The target was a 4Fe-4S dicluster domain-containing protein from a Phycisphaerae bacterium.

Target sequence: MAKATKNSTRARTFRIKIHKDFCKGCMLCVEYCPKDCLAVTTDRLNAKGMPFTECVHPADCVGCRACTTVCPDAVIELFEITDEDTDG

Starting antibody Fv, with each chain numbered sequentially: VH: QVQLVQSGAEVRKPGASVTVSCKTSGYTFTDYFIVWVRQAPGQGLEWMGVINPKKDFSYFAQKFKGRVTLTRDTSTSTVFMELSSLRSDDTAIYYCARQNLDYTPENPFFGIDFWGQGTLVTVSS VL: DIVMTQSPLSLPVTPGEAASISCRSSQSLLNSAGDNNLDWYLQKPGQSPQLLIYLVSNRYTGVPHRFSGSGSGTEFTLKISRVEAEDVGVYYCMQVFRGPTFGQGTKVEIK

The two are predicted to dock like this:
Amino acid sequence: MAKATKNSTRARTFRIKIHKDFCKGCMLCVEYCPKDCLAVTTDRLNAKGMPFTECVHPADCVGCRACTTVCPDAVIELFEITDEDTDG
Amino acid sequence: QVQLVQSGAEVRKPGASVTVSCKTSGYTFTDYFIVWVRQAPGQGLEWMGVINPKKDFSYFAQKFKGRVTLTRDTSTSTVFMELSSLRSDDTAIYYCARQNLDYTPENPFFGIDFWGQGTLVTVSS
Amino acid sequence: DIVMTQSPLSLPVTPGEAASISCRSSQSLLNSAGDNNLDWYLQKPGQSPQLLIYLVSNRYTGVPHRFSGSGSGTEFTLKISRVEAEDVGVYYCMQVFRGPTFGQGTKVEIK
Repeated sequence: MAKATKNSTRARTFRIKIHKDFCKGCMLCVEYCPKDCLAVTTDRLNAKGMPFTECVHPADCVGCRACTTVCPDAVIELFEITDEDTDG
Repeated sequence: QVQLVQSGAEVRKPGASVTVSCKTSGYTFTDYFIVWVRQAPGQGLEWMGVINPKKDFSYFAQKFKGRVTLTRDTSTSTVFMELSSLRSDDTAIYYCARQNLDYTPENPFFGIDFWGQGTLVTVSS
Repeated sequence: DIVMTQSPLSLPVTPGEAASISCRSSQSLLNSAGDNNLDWYLQKPGQSPQLLIYLVSNRYTGVPHRFSGSGSGTEFTLKISRVEAEDVGVYYCMQVFRGPTFGQGTKVEIK
């Protein structure tokens, strides 16, 4: 039986940025997110008068890229957060 | 063990519709997406669309919008792909496949990990 | 859509030789987290496709170490260091940066 090699890997933390003024509120990213991290606003509009997507549960994001893949307007960016970037 | 078992081969005339089923087992059905991919005879793989079974939400490649419908039955852990307005160039093997959604540092993967056996759909006059 | 172009389309090899398959995308697959969104699949004769490599260079469970992937941006390579008879089949790259698309496939066969 081959012995599995355990690797010590640093946990990666991700953050999603939405370019809100280009978002049209289509709900695709919300529906496709497996961790339910995103929601479209109900009480605010962007500069073009549209509801827009926000990351409402940023700690639940796992960096799966589903939302960036599906967004027809390409307004979602996925960033890795490092210890230098963490501001508690 | 994870399994995706598809319905049997189908023959249709142009203009008709066809439905292919994909019954899953060995995992929690609503925790993973199901992707549909087809392969025309002697040709490569073509991504068609995906369904989120938890939310009953689907997304399609532009080529197939308006002709493909994905539905599911959570009580039987089954996904259904319906392709309408069939043409002879829709003759292909149609695969369902599971998209992994369990990201961890040890398995940082959100791709396709398990495939059904394929269903041949033949469209001929 | 992002167009994925593989070369060669047909690759006859002698067992024990190395094989190299190229995949080029019409736009960069690099995201803002620094990951390139490119996977590799193998379809053996008469079988469904199977995952080989995800995110350019990570071998899926059970994939032999003779398979390796590399590349960034728009150019990616799959290498098989010592081709075995069981490696025969069609190899596909697939981008998942936007709506997913496959390359045309590279048929590897024993000559």

All structures and binding changes here came from computational predictions, and none was measured.

## Step 1

Following VH p.Phe33Gly, the target was predicted to be bound worse than by the starting design. The phenylalanine, in CDR-H1, had rested against target Tyr32, and the glycine variant could not be placed reliably. Removing the ring probably cost the tyrosine a hydrophobic partner, and the starting design remained the current lead.

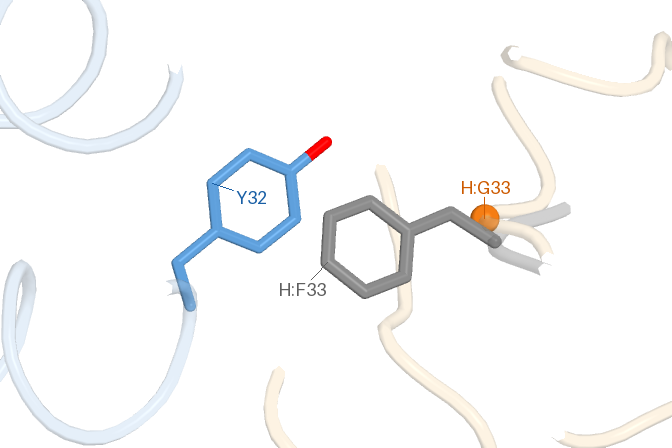
VH p.Phe33Gly beside target Tyr32, with the old side chain in gray, the new residue in orange and the target in blue. The close-ups each come from a single predicted structure, whose polar contacts are dashed; only those that persist from model to model count as bonds in the text.

## Step 2

Honestly, the VL p.Pro100Tyr mutant looked like an improvement in predicted binding. The proline in CDR-L3 had packed against target Thr69. Tyrosine kept that contact and added a hydrogen bond to target Tyr32, plausibly because it offered both a packing surface and a polar tip with enough reach. This became the current lead.

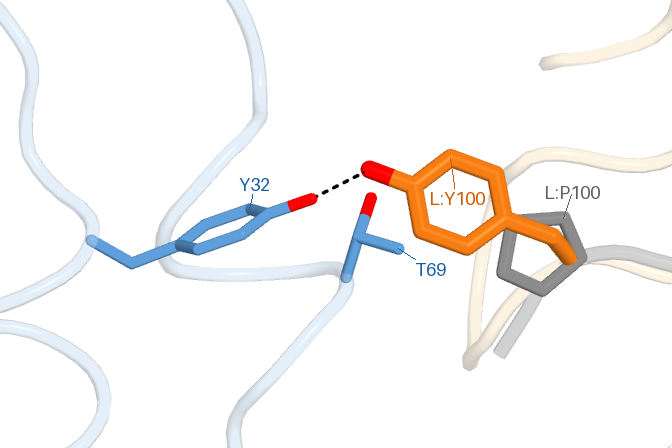
VL p.Pro100Tyr with target Tyr32 and Thr69.

## Step 3

The computed outcome of VH p.Phe57Leu, VH p.Pro105Arg and VL p.Asn37Arg for target engagement was a large loss. In the current lead, VH Phe57 had covered target Leu28 and Glu31, VH Pro105 had touched target Ala11, and VL Asn37 had hydrogen-bonded to target Arg65. No dependable complex emerged. New arginines near an already basic surface may have been repelled, though no mutation was tested separately.

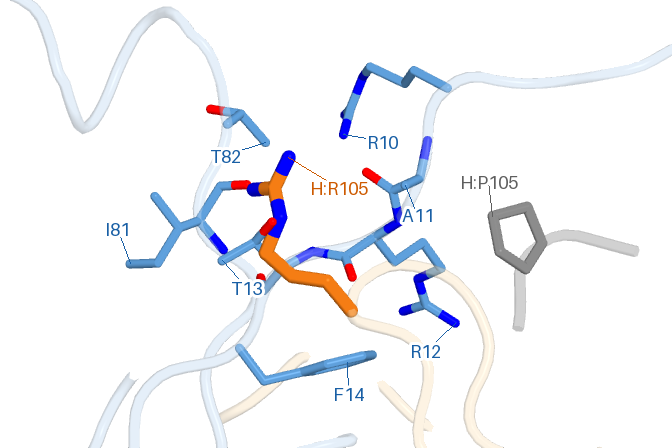
VH p.Pro105Arg, overlaid on the earlier pose, near target residues including Arg10, Ala11 and Arg12.

## Step 4

With VH p.Asn52Arg, VH p.Phe110Ile and VL p.Phe97Leu, the variant's predicted affinity decreased. VH Arg52 kept a hydrogen bond to the target Glu31 backbone, added one to the Cys33 backbone and formed a salt bridge with target Asp36. However, VH Ile110 retained only target Cys64 of the Cys64 and Arg65 pair that phenylalanine had covered, and VL Arg98 lost its bond to the target Thr68 backbone. VL position 97 stayed marginal. The added polar contacts evidently did not compensate.

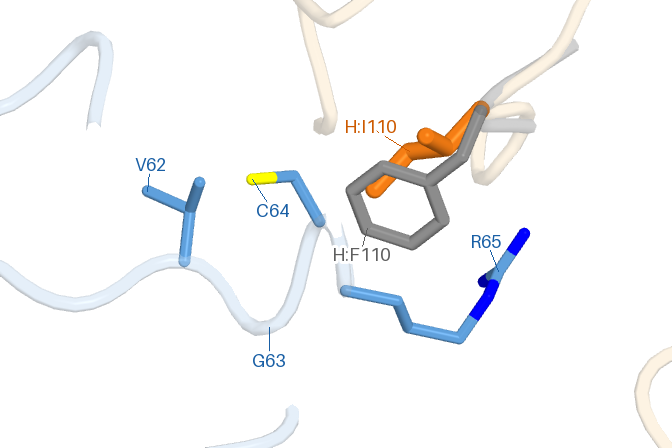
VH p.Phe110Ile with target Val62, Gly63, Cys64 and Arg65.

## Step 5

So, VH p.Tyr103Ile, VL p.Asn37Gln and VL p.Phe97Ile versus the current lead: the variant was predicted to bind much more weakly. VH Tyr103, in CDR-H3, had hydrogen-bonded to target Arg12 and lain against Phe14 and Val62, whereas isoleucine touched target Val62 and Cys64. VL Gln37 leaned on target Arg65 without the former hydrogen bond, and VL Ile97 hardly reached the target. The pose also moved. Losing hydrogen bonds to both target arginines was a plausible cause.

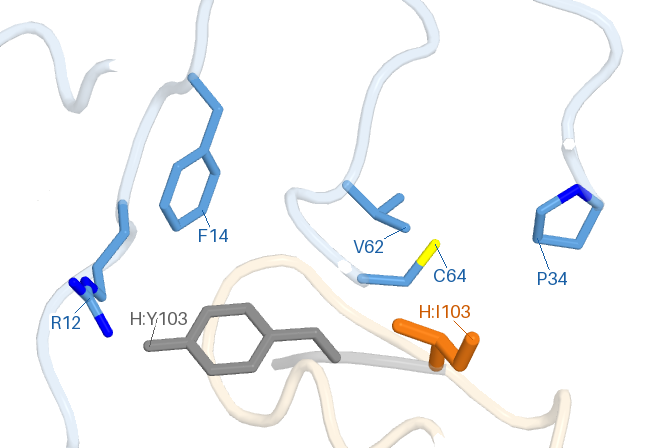
VH p.Tyr103Ile with target Arg12, Phe14, Pro34, Val62 and Cys64.

## Step 6

Relative to the current lead, VH p.Tyr103Phe, VH p.Phe110Tyr and VL p.Tyr100Glu seemed to disfavor complex formation in the model. VH Phe103 lost the bond to target Arg12 and only grazed Val62. VL Glu100 still touched target Thr69 but no longer bonded to Tyr32. VH Tyr110 gained hydrogen bonds to the backbone of target Val62 and Gly63, and salt bridges appeared elsewhere, yet these apparently fell short of replacing the original tyrosines' contacts.

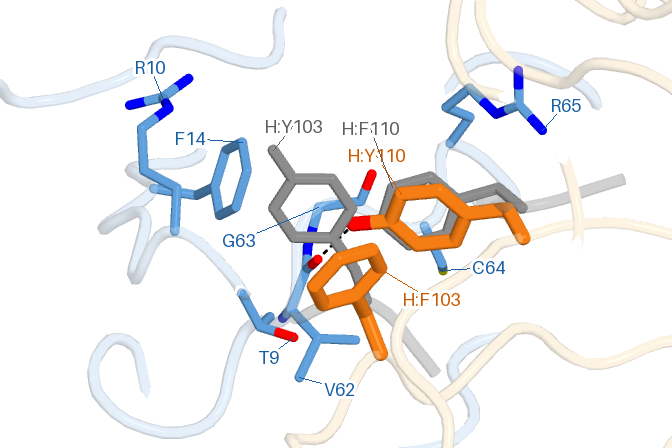
VH p.Phe110Tyr and VH p.Tyr103Phe near target residues including Phe14, Val62, Gly63 and Cys64.

## Step 7

Following VH p.Asp56Ser, VL p.Phe97Leu and VL p.Tyr100Arg, the target was expected to be bound far worse than by the current lead. The variant's position on the target was uncertain. VH Asp56 had made no consistent contact and VL Phe97 very little, so suspicion fell mainly on replacing VL Tyr100, which had spanned target Tyr32 and Thr69, with a flexible, charged side chain.

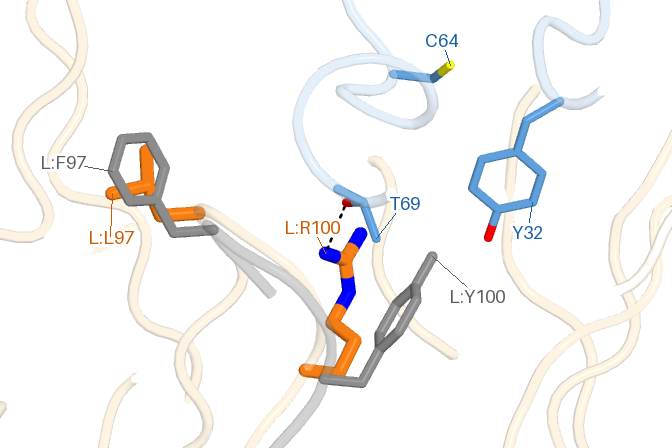
VL p.Tyr100Arg and VL p.Phe97Leu with target Tyr32, Cys64 and Thr69.

## Step 8

The mutant carrying VH p.Pro105Ser, VH p.Phe110Tyr and VL p.Tyr100Gln honestly looked like a setback in the predictions. VH Ser105 only brushed target Thr9 and Ala11, where proline had packed against Ala11. VH Tyr110 covered target Cys64 and Arg65, as phenylalanine had. VL Gln100 lost the bond to target Tyr32 and most of the Thr69 contact, suggesting that polarity alone could not stand in for tyrosine.

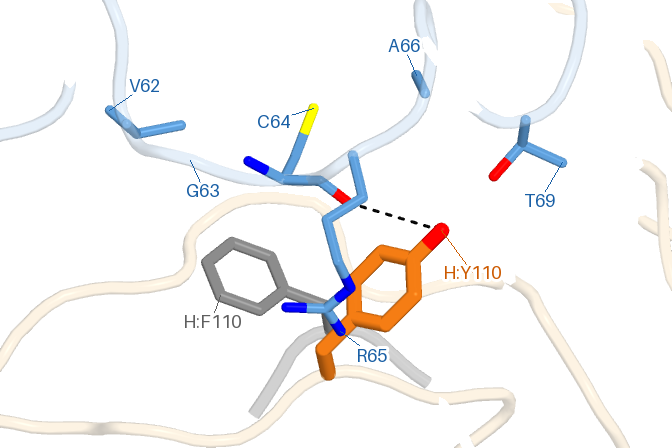
VH p.Phe110Tyr with target residues including Cys64, Arg65 and Ala66.

## Step 9

The modelled outcome of VL p.Ser32Lys, p.Leu55Val and p.Arg98Lys for target engagement was a loss. VL Lys32, in CDR-L1, lay against target Glu77 and Phe79 but lacked the serine's hydrogen bond to Glu77. VL Lys98 gave up the arginine's bond to the target Thr68 backbone and its contact with Ala74, while VL position 55 remained peripheral. Even the charge-preserving swap thus changed the contacts, perhaps because lysine lacks arginine's broad hydrogen-bonding head.

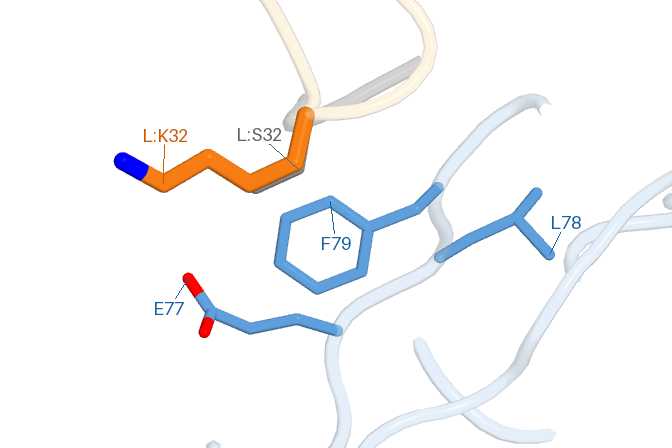
VL p.Ser32Lys with target Glu77, Leu78 and Phe79.

## Step 10

With VH p.Phe33Pro, p.Phe57Trp and p.Gly111Pro, predicted affinity decreased sharply. VH Phe33 had met target Tyr32 and VH Phe57 had met target Leu28 and Glu31, while VH Gly111 had no stable contact. The model settled on no convincing arrangement. Altering both rings against this target helix could have been responsible, as could the backbone restrictions imposed by the prolines.

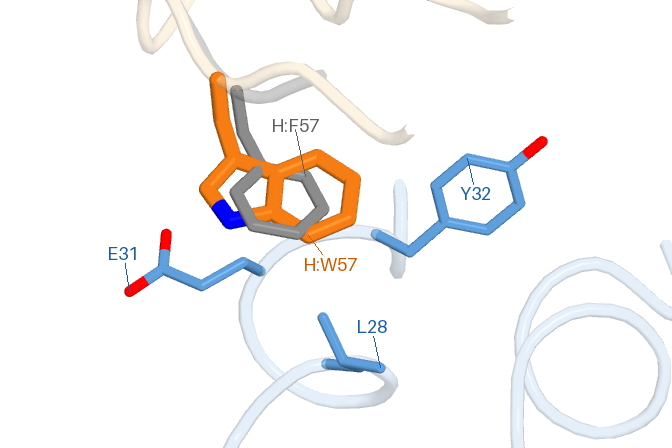
VH p.Phe57Trp, overlaid on the earlier pose, with target Leu28, Glu31 and Tyr32.

## Step 11

So, VL p.Tyr100Phe versus the current lead: the variant was predicted to bind more weakly. Phenylalanine preserved the packing against target Thr69 but could not hydrogen-bond to target Tyr32, and VH Pro105 also lost contact with target Ala11. Because only a hydroxyl was removed, this was the clearest evidence that the tyrosine contributed more than its ring.

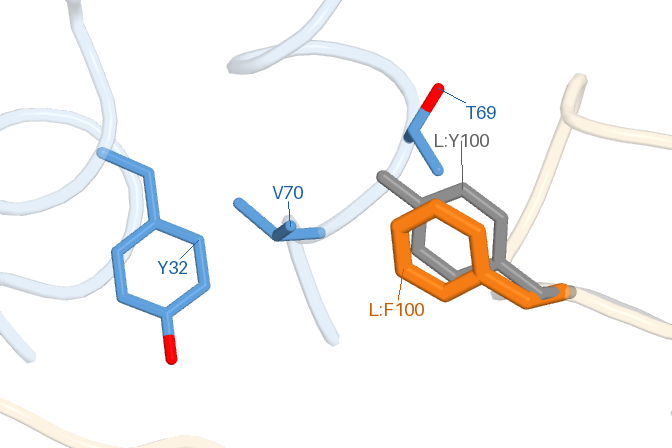
VL p.Tyr100Phe with target Tyr32, Thr69 and Val70.

## Step 12

Relative to the current lead, VH p.Tyr103Asn, VH p.Phe110Leu and VL p.Phe97Ile seemed to favor the modelled complex. VH Asn103 gave up target Phe14 but kept Val62 and hydrogen-bonded to the Arg12 backbone, something the isoleucine and phenylalanine side chains could not do. VH Leu110 retained target Arg65 but not Cys64. VL position 97, previously marginal, now bonded through its backbone to target Thr69, while VL Val96 lost such a bond.

Elsewhere, VH Asn52 gained bonds to the backbone of target Tyr32 and Cys33, and VH Phe33 reached target Ala66. Smaller side chains may have let the loops settle differently, but the credit belonged to the set, which was carried forward.

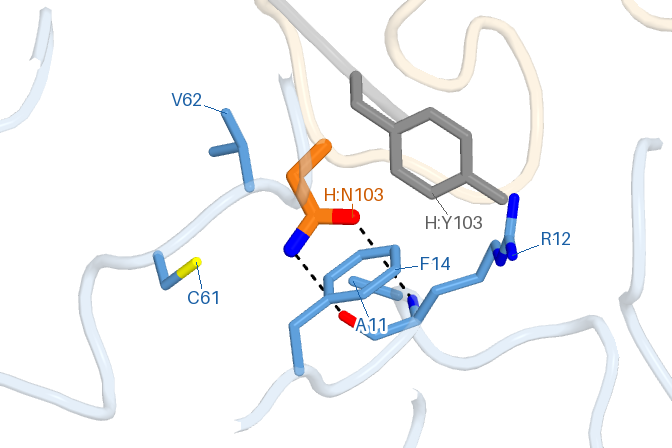
VH p.Tyr103Asn with target Ala11, Arg12, Phe14, Cys61 and Val62.

## Step 13

Following VH p.Lys55Ile, the target was predicted to be bound far worse than by the current lead. This CDR-H2 lysine had lain along target Glu31 and formed a salt bridge with target Asp36. With isoleucine, no trustworthy binding geometry was found. A shorter, uncharged, branched side chain was probably a poor match for that acidic patch.

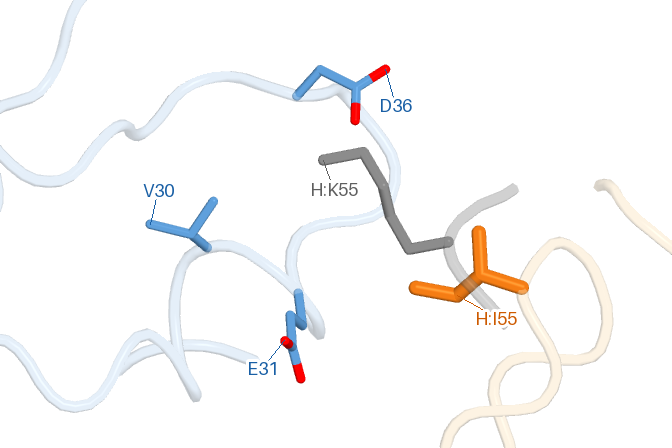
VH p.Lys55Ile with target Val30, Glu31 and Asp36.

## Step 14

Honestly, the mutant with VL p.Asp35Lys, p.Arg98Tyr and p.Gly99Asp looked like a gain in computed binding. The charge reversal at VL position 35 exchanged a salt bridge with target Arg12 for one with target Glu80, although it left the lysine near the like-charged Arg12. VL Tyr98 packed against target Arg65 in place of Thr69, and bonded to Thr69 through its own backbone. VL Asp99 made no lasting contact, where glycine had grazed target Thr69.

The pose shifted, giving new backbone hydrogen bonds from VH Asn103 to target Ala11 and from VH Pro108 to target Arg12, while VL Ala33 left target Phe14. The benefit may have come from this reseating as a whole, and the variant became the current lead.

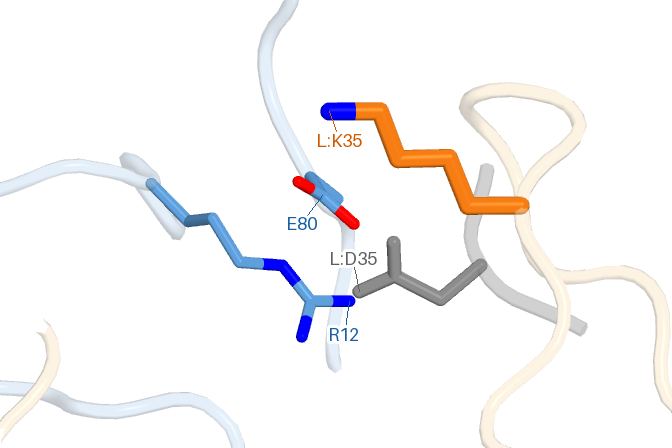
VL p.Asp35Lys with target Arg12 and Glu80, the old binder overlaid on the new pose.

## Step 15

The predicted outcome of VL p.Ser32Lys, this time alone, was a large loss of target engagement. Serine had sat against target Phe79 and hydrogen-bonded to the Glu80 backbone, and lysine held neither contact. VH Tyr59 also lost target Val70, and VH Asn103 lost its bond to target Ala11. A long side chain apparently fitted poorly here and disturbed the wider interface.

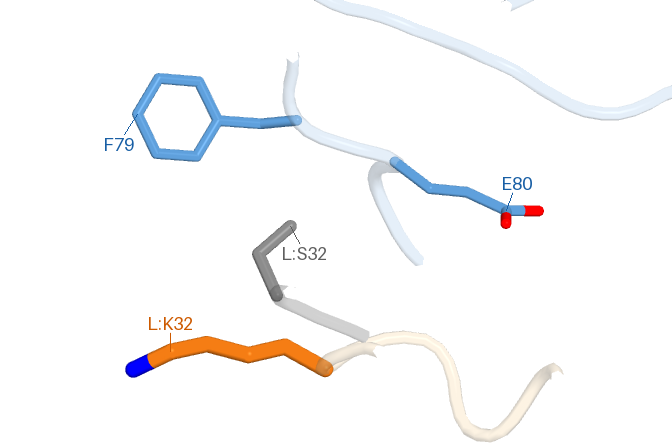
VL p.Ser32Lys with target Phe79 and Glu80.

## Step 16

The VH p.Asn103Phe variant's expected affinity decreased greatly. Asparagine had bonded to the backbone of target Ala11 and Arg12 and nestled against Arg12 and Val62. The phenylalanine variant yielded no credible complex. Since tyrosine had been accommodated earlier, the missing polar group probably mattered, perhaps along with crowding in the shifted pose.

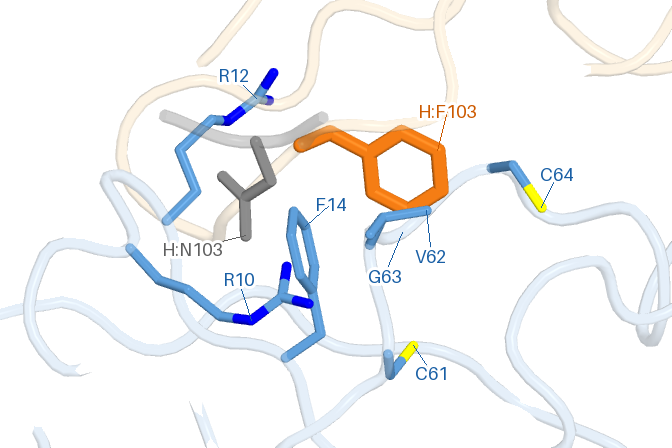
VH p.Asn103Phe, overlaid on the earlier pose, near target residues including Arg12, Phe14 and Val62.

## Step 17

So, VH p.Tyr59Arg, VL p.Ser32Thr and VL p.Lys35Arg versus the current lead: the variant was predicted to bind far more weakly. VH Tyr59 had covered target Tyr32, Thr69 and Val70, while VL Ser32 and Lys35 had both engaged target Glu80. The complex could not be modelled with any certainty. Putting a charge on that largely nonpolar patch was one possible cause, but the conservative VL mutations could not be cleared.

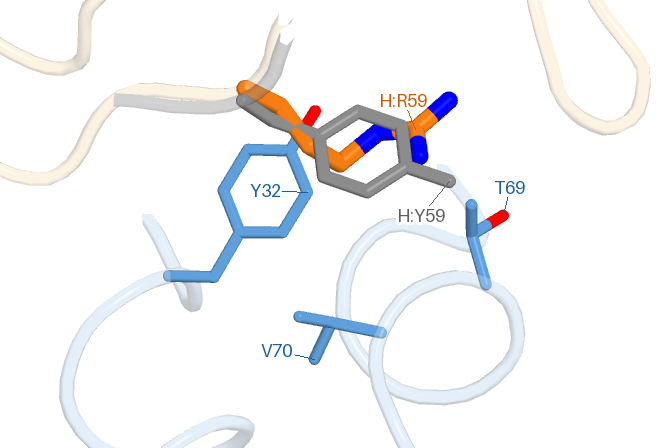
VH p.Tyr59Arg, overlaid on the earlier pose, with target Tyr32, Thr69 and Val70.

## Step 18

Relative to the current lead, VH p.Tyr59Ile, VH p.Asn103Ser and VL p.Leu55Ile seemed to strongly disfavor complex formation in the model. No reliable placement resulted. The mutations removed the ring over target Tyr32, Thr69 and Val70 and altered both VH Asn103 and VL Leu55, which had packed against target Arg12. Isoleucine may have covered too little and serine reached too short a distance, but their effects could not be separated.

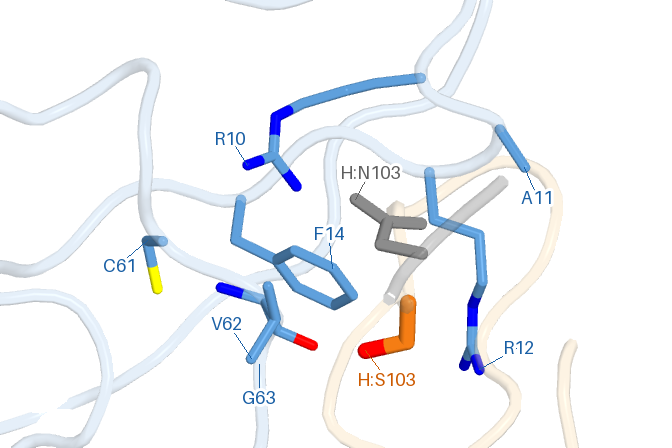
VH p.Asn103Ser, overlaid on the earlier pose, near target residues including Ala11, Arg12 and Val62.

## The final design and what the target wanted

The best design came from step 14 and was predicted to bind far better than the start, with a confidently modelled interface. It carried VH p.Tyr103Asn and p.Phe110Leu, plus VL p.Asp35Lys, p.Phe97Ile, p.Arg98Tyr, p.Gly99Asp and p.Pro100Tyr.

Final sequence: VH: QVQLVQSGAEVRKPGASVTVSCKTSGYTFTDYFIVWVRQAPGQGLEWMGVINPKKDFSYFAQKFKGRVTLTRDTSTSTVFMELSSLRSDDTAIYYCARQNLDNTPENPFLGIDFWGQGTLVTVSS VL: DIVMTQSPLSLPVTPGEAASISCRSSQSLLNSAGKNNLDWYLQKPGQSPQLLIYLVSNRYTGVPHRFSGSGSGTEFTLKISRVEAEDVGVYYCMQVIYDYTFGQGTKVEIK

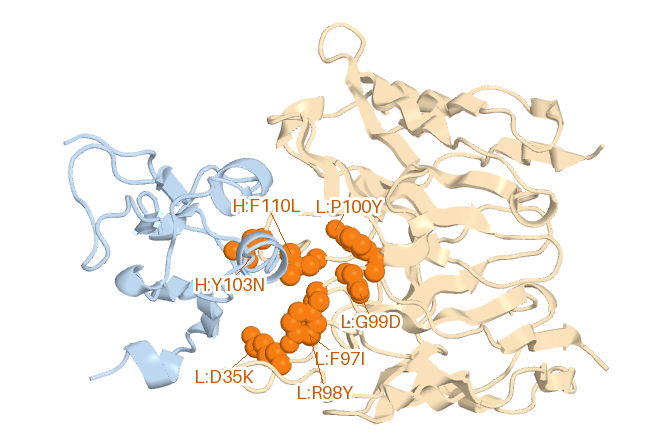
The final complex, with the target in pale blue, the binder in pale orange and side chains that differ from the start as orange spheres.

The predictions favored aromatic rings at VH positions 33, 57 and 59, around target Tyr32 and the nearby Leu28 and Val70. Beside them, VH Asn52 bonded to the target backbone, and VH Lys54 and Lys55 paired with target Asp36. Single mutations supported VH Phe33 and Lys55 most directly. Tyrosine was preferred at VL position 100, although its earlier contacts were not evident in the final pose.

Around target Arg12 and Val62, the predictions favored a compact hydrogen-bonding residue, asparagine, at VH position 103. Target Phe79 and Glu80 suited a small serine at VL position 32, with VL Lys35 supplying a salt bridge. Target Cys64 and Arg65 were covered by VH Leu110, VL Ile97 and VL Tyr98, though these and VL Lys35 were supported only as parts of combinations.

The changes to avoid, by these predictions, were stripping the rings around target Tyr32, removing the charge of VH Lys55, and placing lysine at VL position 32 or a purely hydrophobic side chain at VH position 103.